Nanobody variants against a bacterial universal stress protein

The starting design is a nanobody (VHH) that lies across a surface of helices and strands on a bacterial universal stress protein. All structures here are modeled, so every effect on binding is a prediction rather than a measurement. Residues are numbered sequentially along each chain, not by an antibody scheme.

Target: MALKKILMAIDGSEHSHKVLEKAIEYAKLLDAGIILVYCHEKFPVHLGEPYRDQHIASILKESEQLIEPFIQRLQDEKIPVEDRLMEEPAGKIIPEIAKIEKCDLIVIGSRGLSNLANLIVGSVTNRVLQTAPCAVLVVP

Starting design: QLQLVESGGGLVQAGGSMRLSCAASGSFNILNMGWHRQAPGKQRELVAAIIVSRTYYDDSVKGRFTISRDNTKNTVYLQMNSLKVEDTAVYYCARLLVRNLTPLYWGQGTQVTVSS

Modelled complex:
């Protein structure tokens, strides 16, 4: 019997904590595991060794540190979690991962003006909504 | 469900060679991977690691084992040459932290048995 999967997308902003809380809520309601996706900057292509290797390792190390509290919180909540550290752009990567991993739900933050009638969705979230292979929960 | 699947283990005579494979499923990246082994009655130990472009080997296997990565197949390999009875163990593939090589995710393991 396949476990339901929620893709939780974070960007390291303060809003990511609201995304986390909502993802926890729905993971418990659906008895689901979470795939945490964080898109870091692109790896350098025009840099000589050993500096290219060092820079890539630094990007990965910083990404690991950024997501660590989110992973820890999910583990504390006894929610199965896996992470994916991917190169940008998030708008393309998030739907692709959701498709590959056969996610049942994407949980992502919104960006822009706080107006009930004119909620502005950030460019990443808008792209995800256009191409998502499953339901998307946008956290205001 | 299993994001890392090891294969290639089995029975081999001392002095022989064997190649283990660790296939990573889906979107799972393989930049920071390692092979660990657990001999009967012992703790699981790191044998080899590949972090971006750099490799690490435990002294007991240096010169005999080679870790490699094939990004097109999303697979990491452990080539084991000049096998010794002491290499008998369950071999596990793992995703590692870059900063301290701590394993985060494990495969289910593949048995390697080296007979004299």
């Amino acid at each position: 019997m396949a476990l339901k999967k929620i893709l939780m997308a974070i960007d390291g902003s303060e809003h990511s904590h609201k995304v986390l809380e909502k993802a926890i809520e729905y993971a418990k309601l659906l008895d689901a595991g979470i795939i945490l996706v964080y898109c870091h900057e692109k790896f350098p292509v025009h840099l000589g060794e050993p500096y290219r290797d060092q820079h890539i390792a630094s990007i990965l190390k910083e990404s690991e540190q950024l997501i660590e509290p989110f992973i820890q919180r999910l583990q504390d909540e006894k929610i199965p979690v896996e992470d994916r550290l991917m190169e940008e752009p998030a708008g393309k990567i998030i739907p692709e991962i959701a498709k590959i991993e056969k996610c049942d739900l994407i949980v992502i933050g919104s960006r822009g003006l706080s107006n009930l009638a004119n909620l502005i969705v950030g460019s990443v979230t808008n792209r995800v909504l256009q191409t998502a292979p499953c339901a998307v929960l946008v956290v205001p | 469900q299993l994001q890392l699947v090891e294969s290639g283990g089995g029975l081999v005579q001392a002095g022989g060679s064997m190649r283990l494979s660790c296939a990573a499923s889906g979107s799972f990246n393989i930049l920071n991977m390692g092979w660990h082994r657990q001999a009967p009655g012992k703790q699981r130990e790191l044998v080899a690691a590949i972090i971006v472009s750099r490799t690490y080997y435990d002294d007991s296997v240096k010169g005999r084992f080679t870790i490699s990565r094939d990004n097109t197949k999303n697979t990491v390999y452990l080539q084991m040459n000049s096998l010794k009875v002491e290499d008998t163990a369950v071999y596990y593939c793992a995703r590692l932290l870059v900063r301290n090589l701590t394993p985060l995710y494990w495969g289910q393991g593949t048995q390697v048995t080296v007979s004299s």

The binder's CDR3 faces an acidic patch: its Arg95 pairs with target Asp83, its Arg99 pairs with target Glu68, and its Tyr105 hydrogen-bonds to that same aspartate. CDR1 reaches the target strand at Arg84 and Leu85, while CDR2 meets a target helix at Asp53 and Ile56. Each trial is made from, and compared with, the best design so far, called the baseline.

Trial 1, R95L in CDR3, is disfavored by the calculation. Binder Arg95 forms a salt bridge with target Asp83, whereas the leucine variant cannot be placed reliably on the target. Leucine has no charge to offer a carboxylate, which is the likely cost.

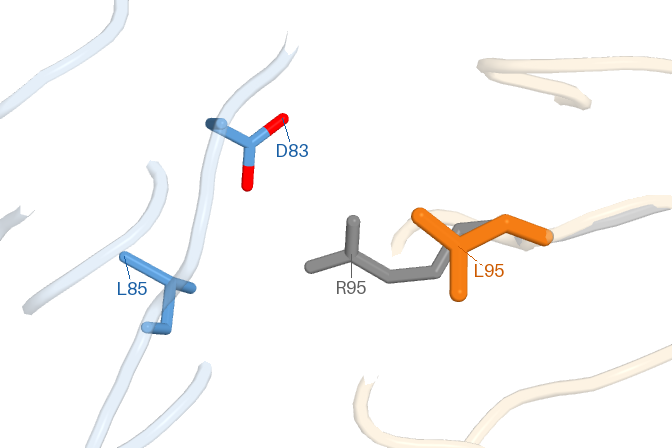
R95L overlaid on the baseline pose near target Asp83 and Leu85, with the old side chain gray, the new one orange and target residues blue. The close-ups each come from a single predicted structure, whose polar contacts are dashed; the text follows the consensus of the predictions, so the two can differ.

Trial 2 makes the CDR3 replacement R99E, which the calculation strongly disfavors. Binder Arg99 lies against target Lys61 and pairs with target Glu68. With glutamate there, no dependable binding arrangement emerges, plausibly because an attraction to this acidic helix becomes a repulsion.

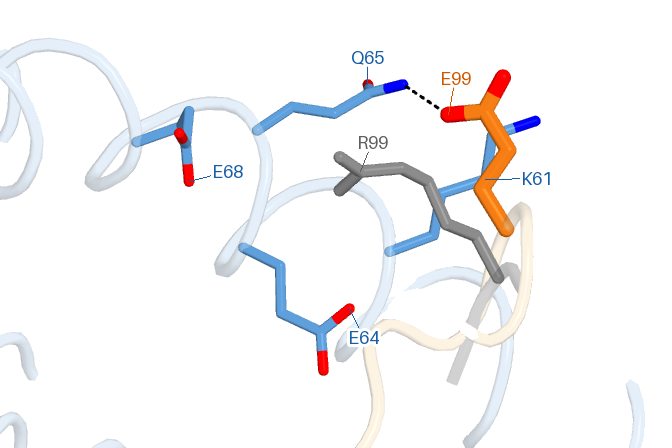
R99E beside target Lys61, Glu64, Gln65 and Glu68.

Trial 3 combines N32A/Y56T and is favored, so both replacements enter the baseline. In CDR1, Asn32 only grazes target Leu60 and Glu64, and alanine makes no persistent contact. CDR2 position 56 has no regular target partner as either tyrosine or threonine. The contacts do not explain the gain, and neither replacement can be credited alone.

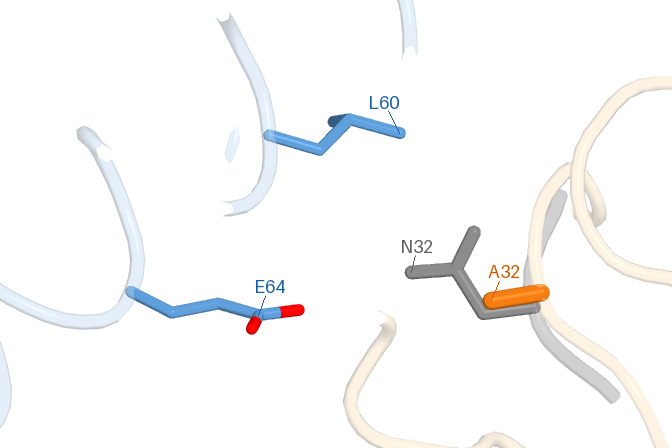
N32A near target Leu60 and Glu64.

In trial 4, the CDR3 pair R95K/L104Q is strongly disfavored. Binder Arg95 forms its salt bridge with target Asp83, which binder Leu104 just brushes, but the variant's placement is uncertain. Lysine keeps the charge while lacking arginine's broad, flat hydrogen-bonding group. That may matter, although the glutamine could also be responsible.

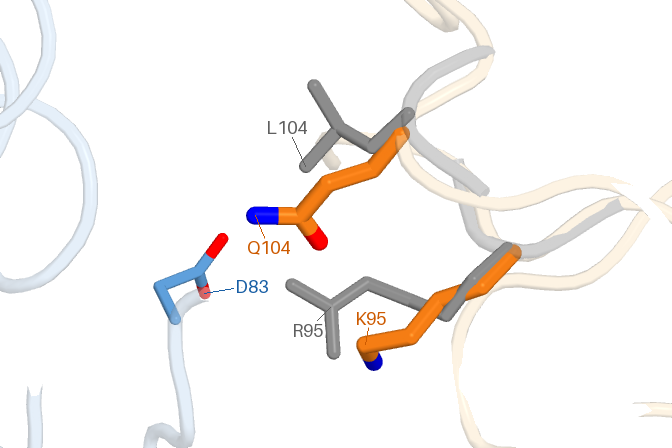
R95K/L104Q overlaid on the baseline pose at target Asp83.

Trial 5 introduces S27D/R99M, and the calculation heavily disfavors it. Ser27 in CDR1 hydrogen-bonds to target Arg84 and Glu101, while Arg99 in CDR3 pairs with target Glu68. The variant has no well-defined position on the target. Aspartate would bring negative charge near target Glu101, and methionine cannot form a salt bridge, so either could contribute.

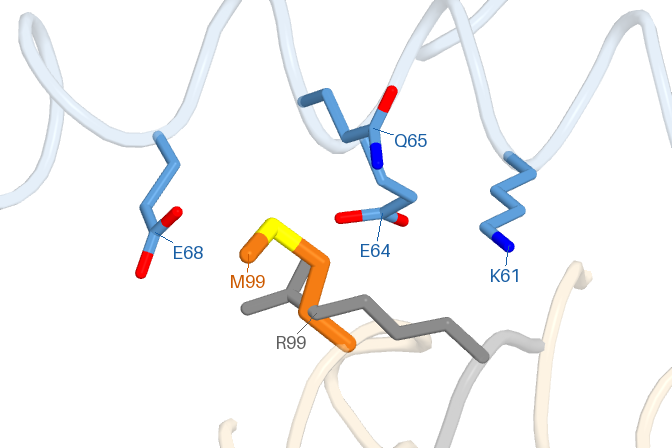
R99M with target Lys61, Glu64, Gln65 and Glu68.

Trial 6, I30L in CDR1, is disfavored by a wide margin. Binder Ile30 has no sustained contact with the target, yet the leucine variant yields no trustworthy complex. Contacts do not account for this; isoleucine's branching may help shape the loop.

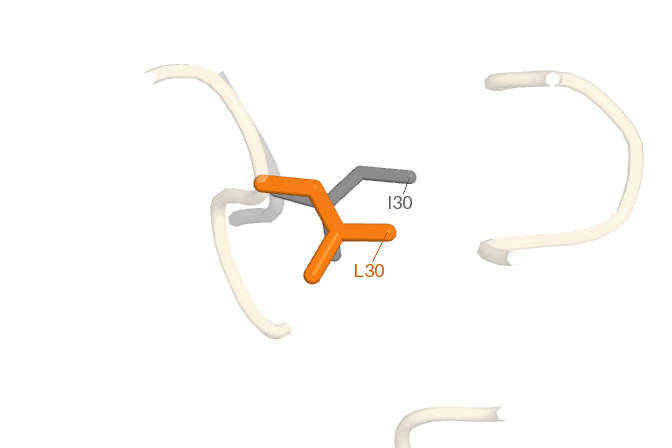
I30L in the binder, with no target residue near enough to draw.

For trial 7 the replacement is Y105W in CDR3, and it is strongly disfavored. Binder Tyr105 rests against target Glu82 and hydrogen-bonds to both the backbone and side chain of target Asp83. The variant sits differently, with its tryptophan against target Met86, Ile97 and Ile100. The larger ring, lacking a hydroxyl, probably cannot reproduce tyrosine's polar fit along the strand.

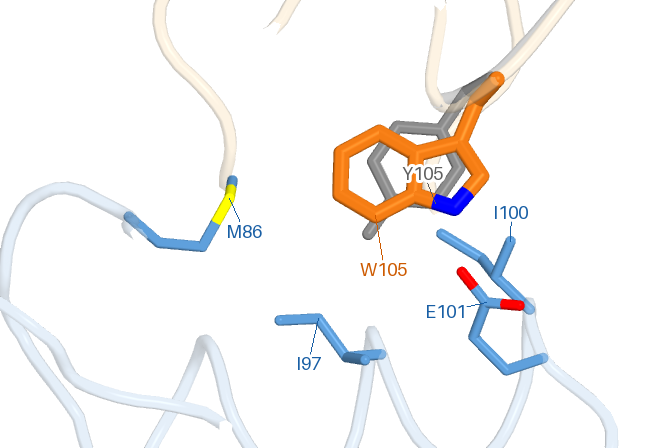
Y105W near target Met86, Ile97, Ile100 and Glu101, with the baseline overlaid on the variant's pose.

Trial 8 tests R95N, which is sharply disfavored. The baseline's salt bridge from Arg95 to target Asp83 gives way to an uncertain placement. Asparagine is polar but short and neutral, suggesting that hydrogen-bonding ability alone is insufficient here.

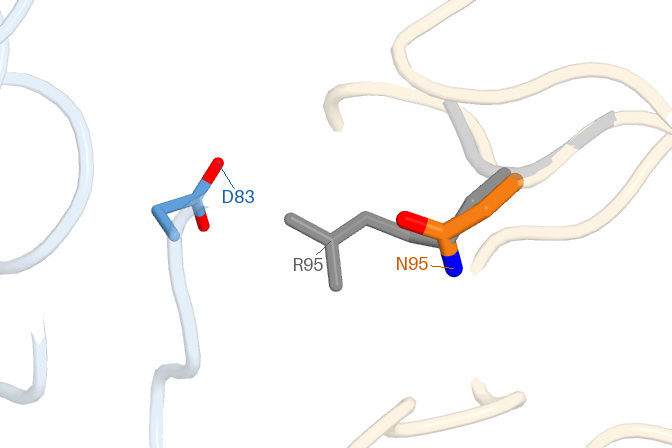
R95N overlaid on the baseline pose beside target Asp83.

In trial 9, S27T in CDR1 is neither favored nor disfavored, and serine stays. Threonine preserves the hydrogen bonds to target Arg84 and Glu101 and the contact with target Ile97 and Ile100. Its backbone no longer bonds to that glutamate, though the residue now rests against it. The shared hydroxyl seems to be the useful feature, with room for an extra methyl group.

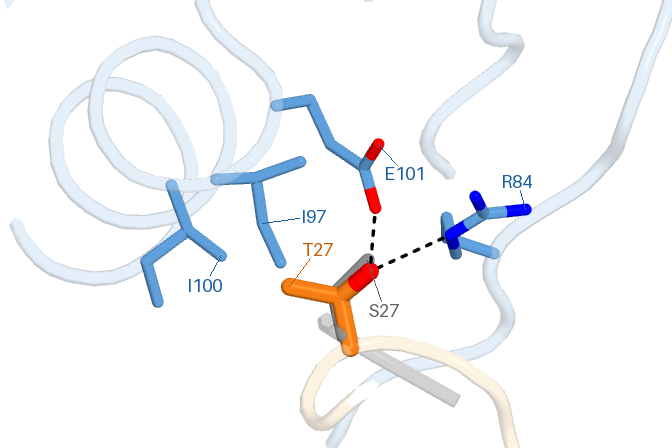
S27T among target Arg84, Ile97, Ile100 and Glu101.

Trial 10, L104R in CDR3, is favored by the calculation and becomes the baseline. Where leucine only skims target Asp83, arginine forms salt bridges with both target Glu68 and Asp83. A long, positive side chain can span the helix and strand sides of this acidic patch, which probably explains the gain. Elsewhere, binder framework Ser25 gains a hydrogen bond to target Glu101, and binder Val98 loses its packing against target Glu64.

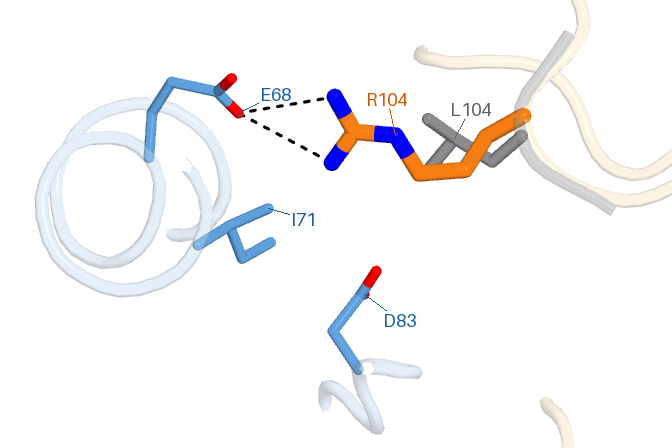
L104R with target Glu68, Ile71 and Asp83.

Trial 11 applies R99E to this baseline and comes out about even, so arginine is retained. Binder Arg99 here has salt bridges to target Glu64 and Glu68 and a backbone hydrogen bond to the former. Glutamate simply leans on target Lys61, while binder Val98 regains its packing against target Glu64. The contrast with trial 2 suggests that binder Arg104, by also engaging target Glu68, makes the positive charge at position 99 dispensable, though the two baselines also differ by N32A/Y56T.

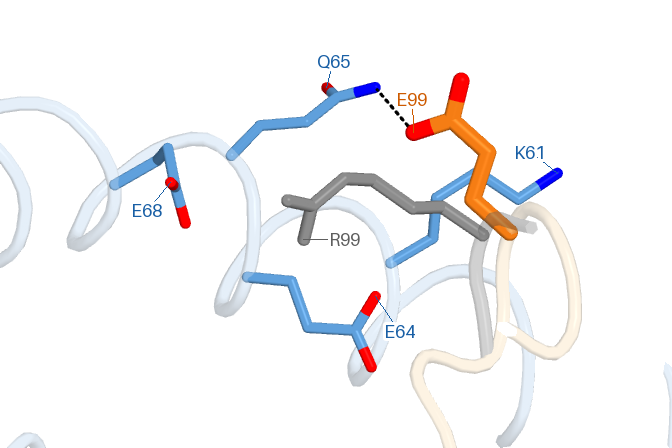
R99E near target Lys61, Glu64, Gln65 and Glu68.

Trial 12 places N29W in CDR1, and the calculation disfavors it. Binder Asn29 hydrogen-bonds to the backbone of target Leu85, a residue that tryptophan meets only glancingly. The bond from binder Ser25 to target Glu101 also disappears. A compact amide appears better suited than a bulky ring to exposed strand backbone.

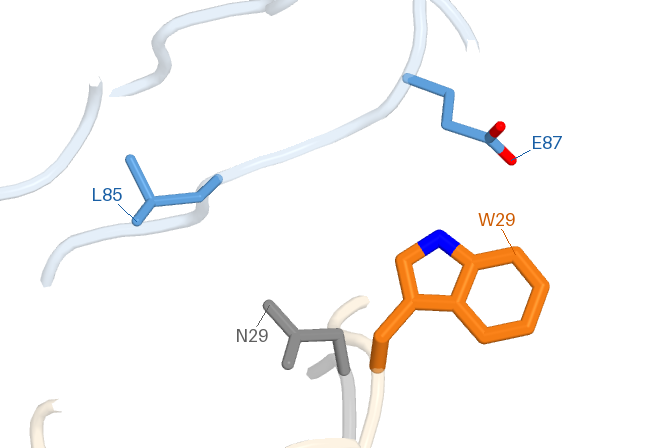
N29W beside target Leu85 and Glu87.

With I51H in CDR2, trial 13 is strongly disfavored. Binder Ile51 has only marginal contact with target Asp53, and the histidine variant cannot be positioned with confidence. So slight a contact does not explain the drop; isoleucine may instead support the loop's conformation.

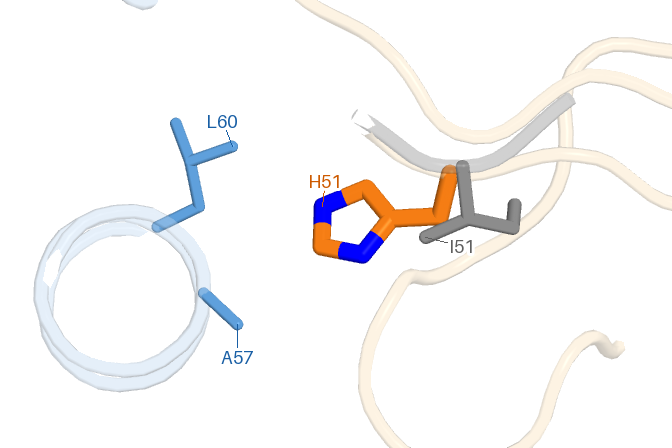
I51H near target Ala57 and Leu60.

Trial 14 joins V98Y/R104I in CDR3 and is heavily disfavored. Binder Val98 nestles against target Ala57 and Leu60, its backbone bonded to target Glu64, while binder Arg104 bridges target Glu68 and Asp83. The variant adopts another pose, with tyrosine against target Phe43 and Leu60 and isoleucine against target Arg84. Added bulk and lost charge are both plausible causes, and this trial cannot separate them.

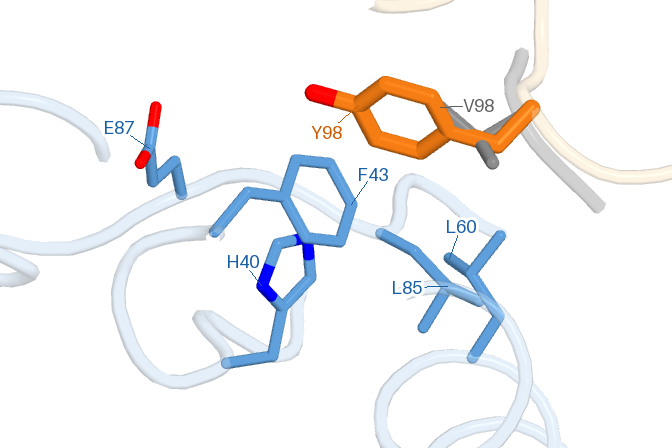
V98Y near target His40, Phe43, Leu60 and Leu85, with the baseline overlaid on the variant's pose.

In trial 15, R95W is greatly disfavored. The binder shifts to a different pose, in which tryptophan lies against target Arg84 and Met86 and the salt bridge to target Asp83 is absent. Together with the leucine and asparagine variants, this suggests that neither hydrophobic surface nor neutral polarity substitutes for the charge pair.

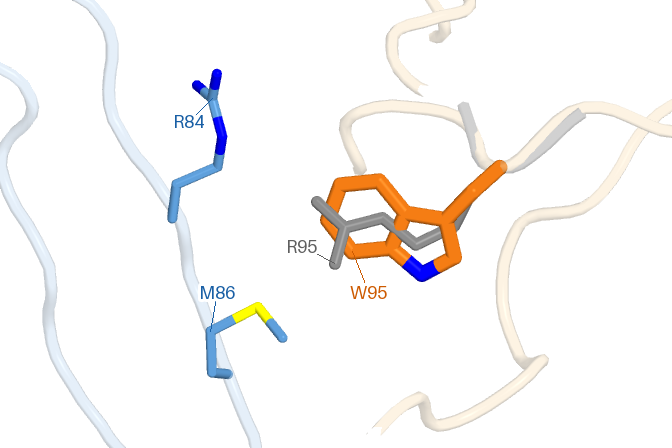
R95W near target Arg84 and Met86, with the baseline overlaid on the variant's pose.

Trial 16, V52P in CDR2, leaves the prediction essentially unchanged and is not carried forward. Both residues contact target Asp53 and Ile56, with proline exchanging target Ala57 for Leu60. Binder Ser53 loses its hydrogen bonds to target Asp53, as does binder Ser25 its bond to target Glu101. Those bonds may contribute little, or proline's rigidity may offset their loss.

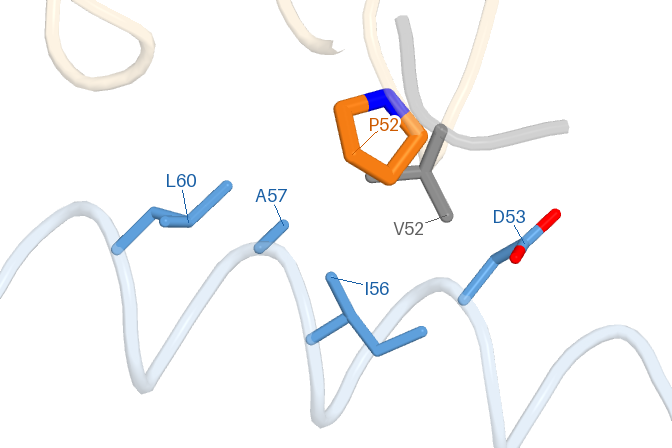
V52P with target Asp53, Ile56, Ala57 and Leu60.

Trial 17 brings L97K into CDR3, a replacement the calculation disfavors. Binder Leu97 sits against target Glu64, while lysine makes only faint contact with target Glu64 and Glu68 and forms no salt bridge. Binder Val98 recovers its packing against target Glu64, evidently without compensating. Positive charge near acidic residues seems to need suitable geometry before it can outweigh lost packing.

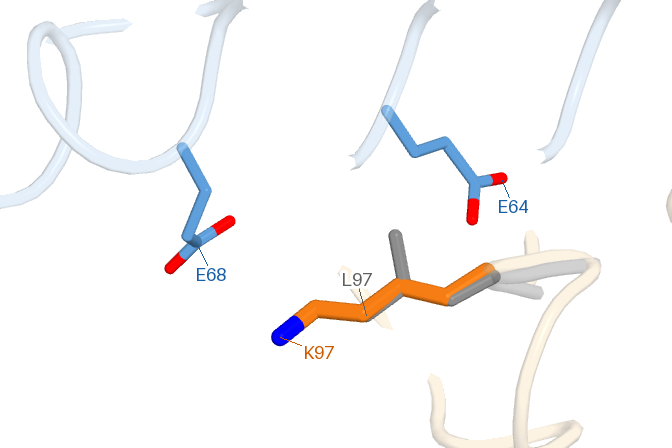
L97K beside target Glu64 and Glu68.

In trial 18, R99K is about level with the baseline, which stays as it is. Lysine keeps the backbone hydrogen bond to target Glu64 but lacks arginine's salt bridges to target Glu64 and Glu68. As in trial 11, those bridges appear expendable in this background.

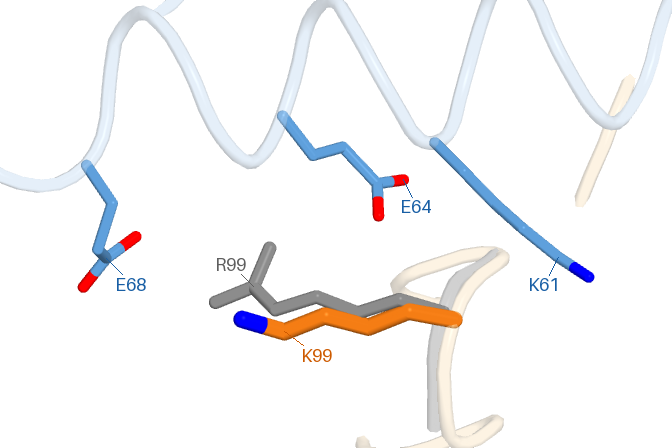
R99K near target Lys61, Glu64 and Glu68.

The best design overall is the trial 10 variant, carrying N32A/Y56T/L104R. The calculation strongly favors it over the start, and its interface is predicted with moderate confidence.

Final design: QLQLVESGGGLVQAGGSMRLSCAASGSFNILAMGWHRQAPGKQRELVAAIIVSRTTYDDSVKGRFTISRDNTKNTVYLQMNSLKVEDTAVYYCARLLVRNLTPRYWGQGTQVTVSS

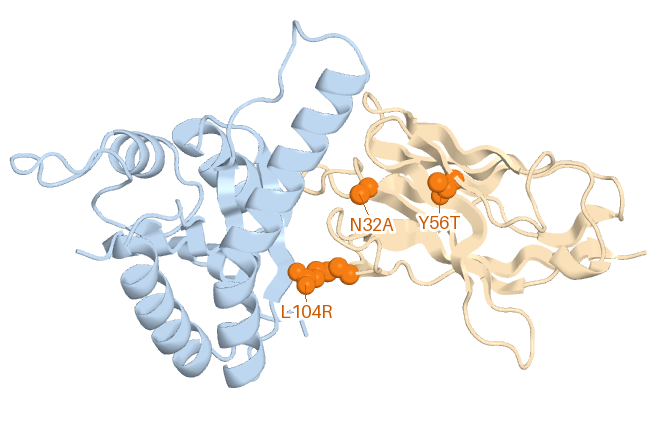
The whole final complex, with the target pale blue, the binder pale orange and the N32A/Y56T/L104R side chains as orange spheres.

Against this target, the predictions favor a CDR3 that meets the acidic patch with well-placed arginines: binder Arg95 at target Asp83, and binder Arg104 between target Glu68 and Asp83. Beside them, they prefer a hydrogen-bonding tyrosine at binder position 105 and leucine's nonpolar packing at 97. The binder's compact Val98 fits against the helix, though it is never varied alone. In CDR1, they support a small hydroxyl side chain at 27 and asparagine at 29 to meet the target backbone. The smaller binder residues Ala32 and Thr56 are favored as a pair.

Binder position 52 accepts valine or proline, and position 99 accepts arginine, lysine or glutamate in the final background, a tolerance that should not be assumed in other designs. The predictions argue against neutral residues at binder position 95, tryptophan at 29 or 105, and lysine at 97. They also favor keeping binder Ile30 and Ile51, where the replacements tried are costly despite little or no direct contact with the target.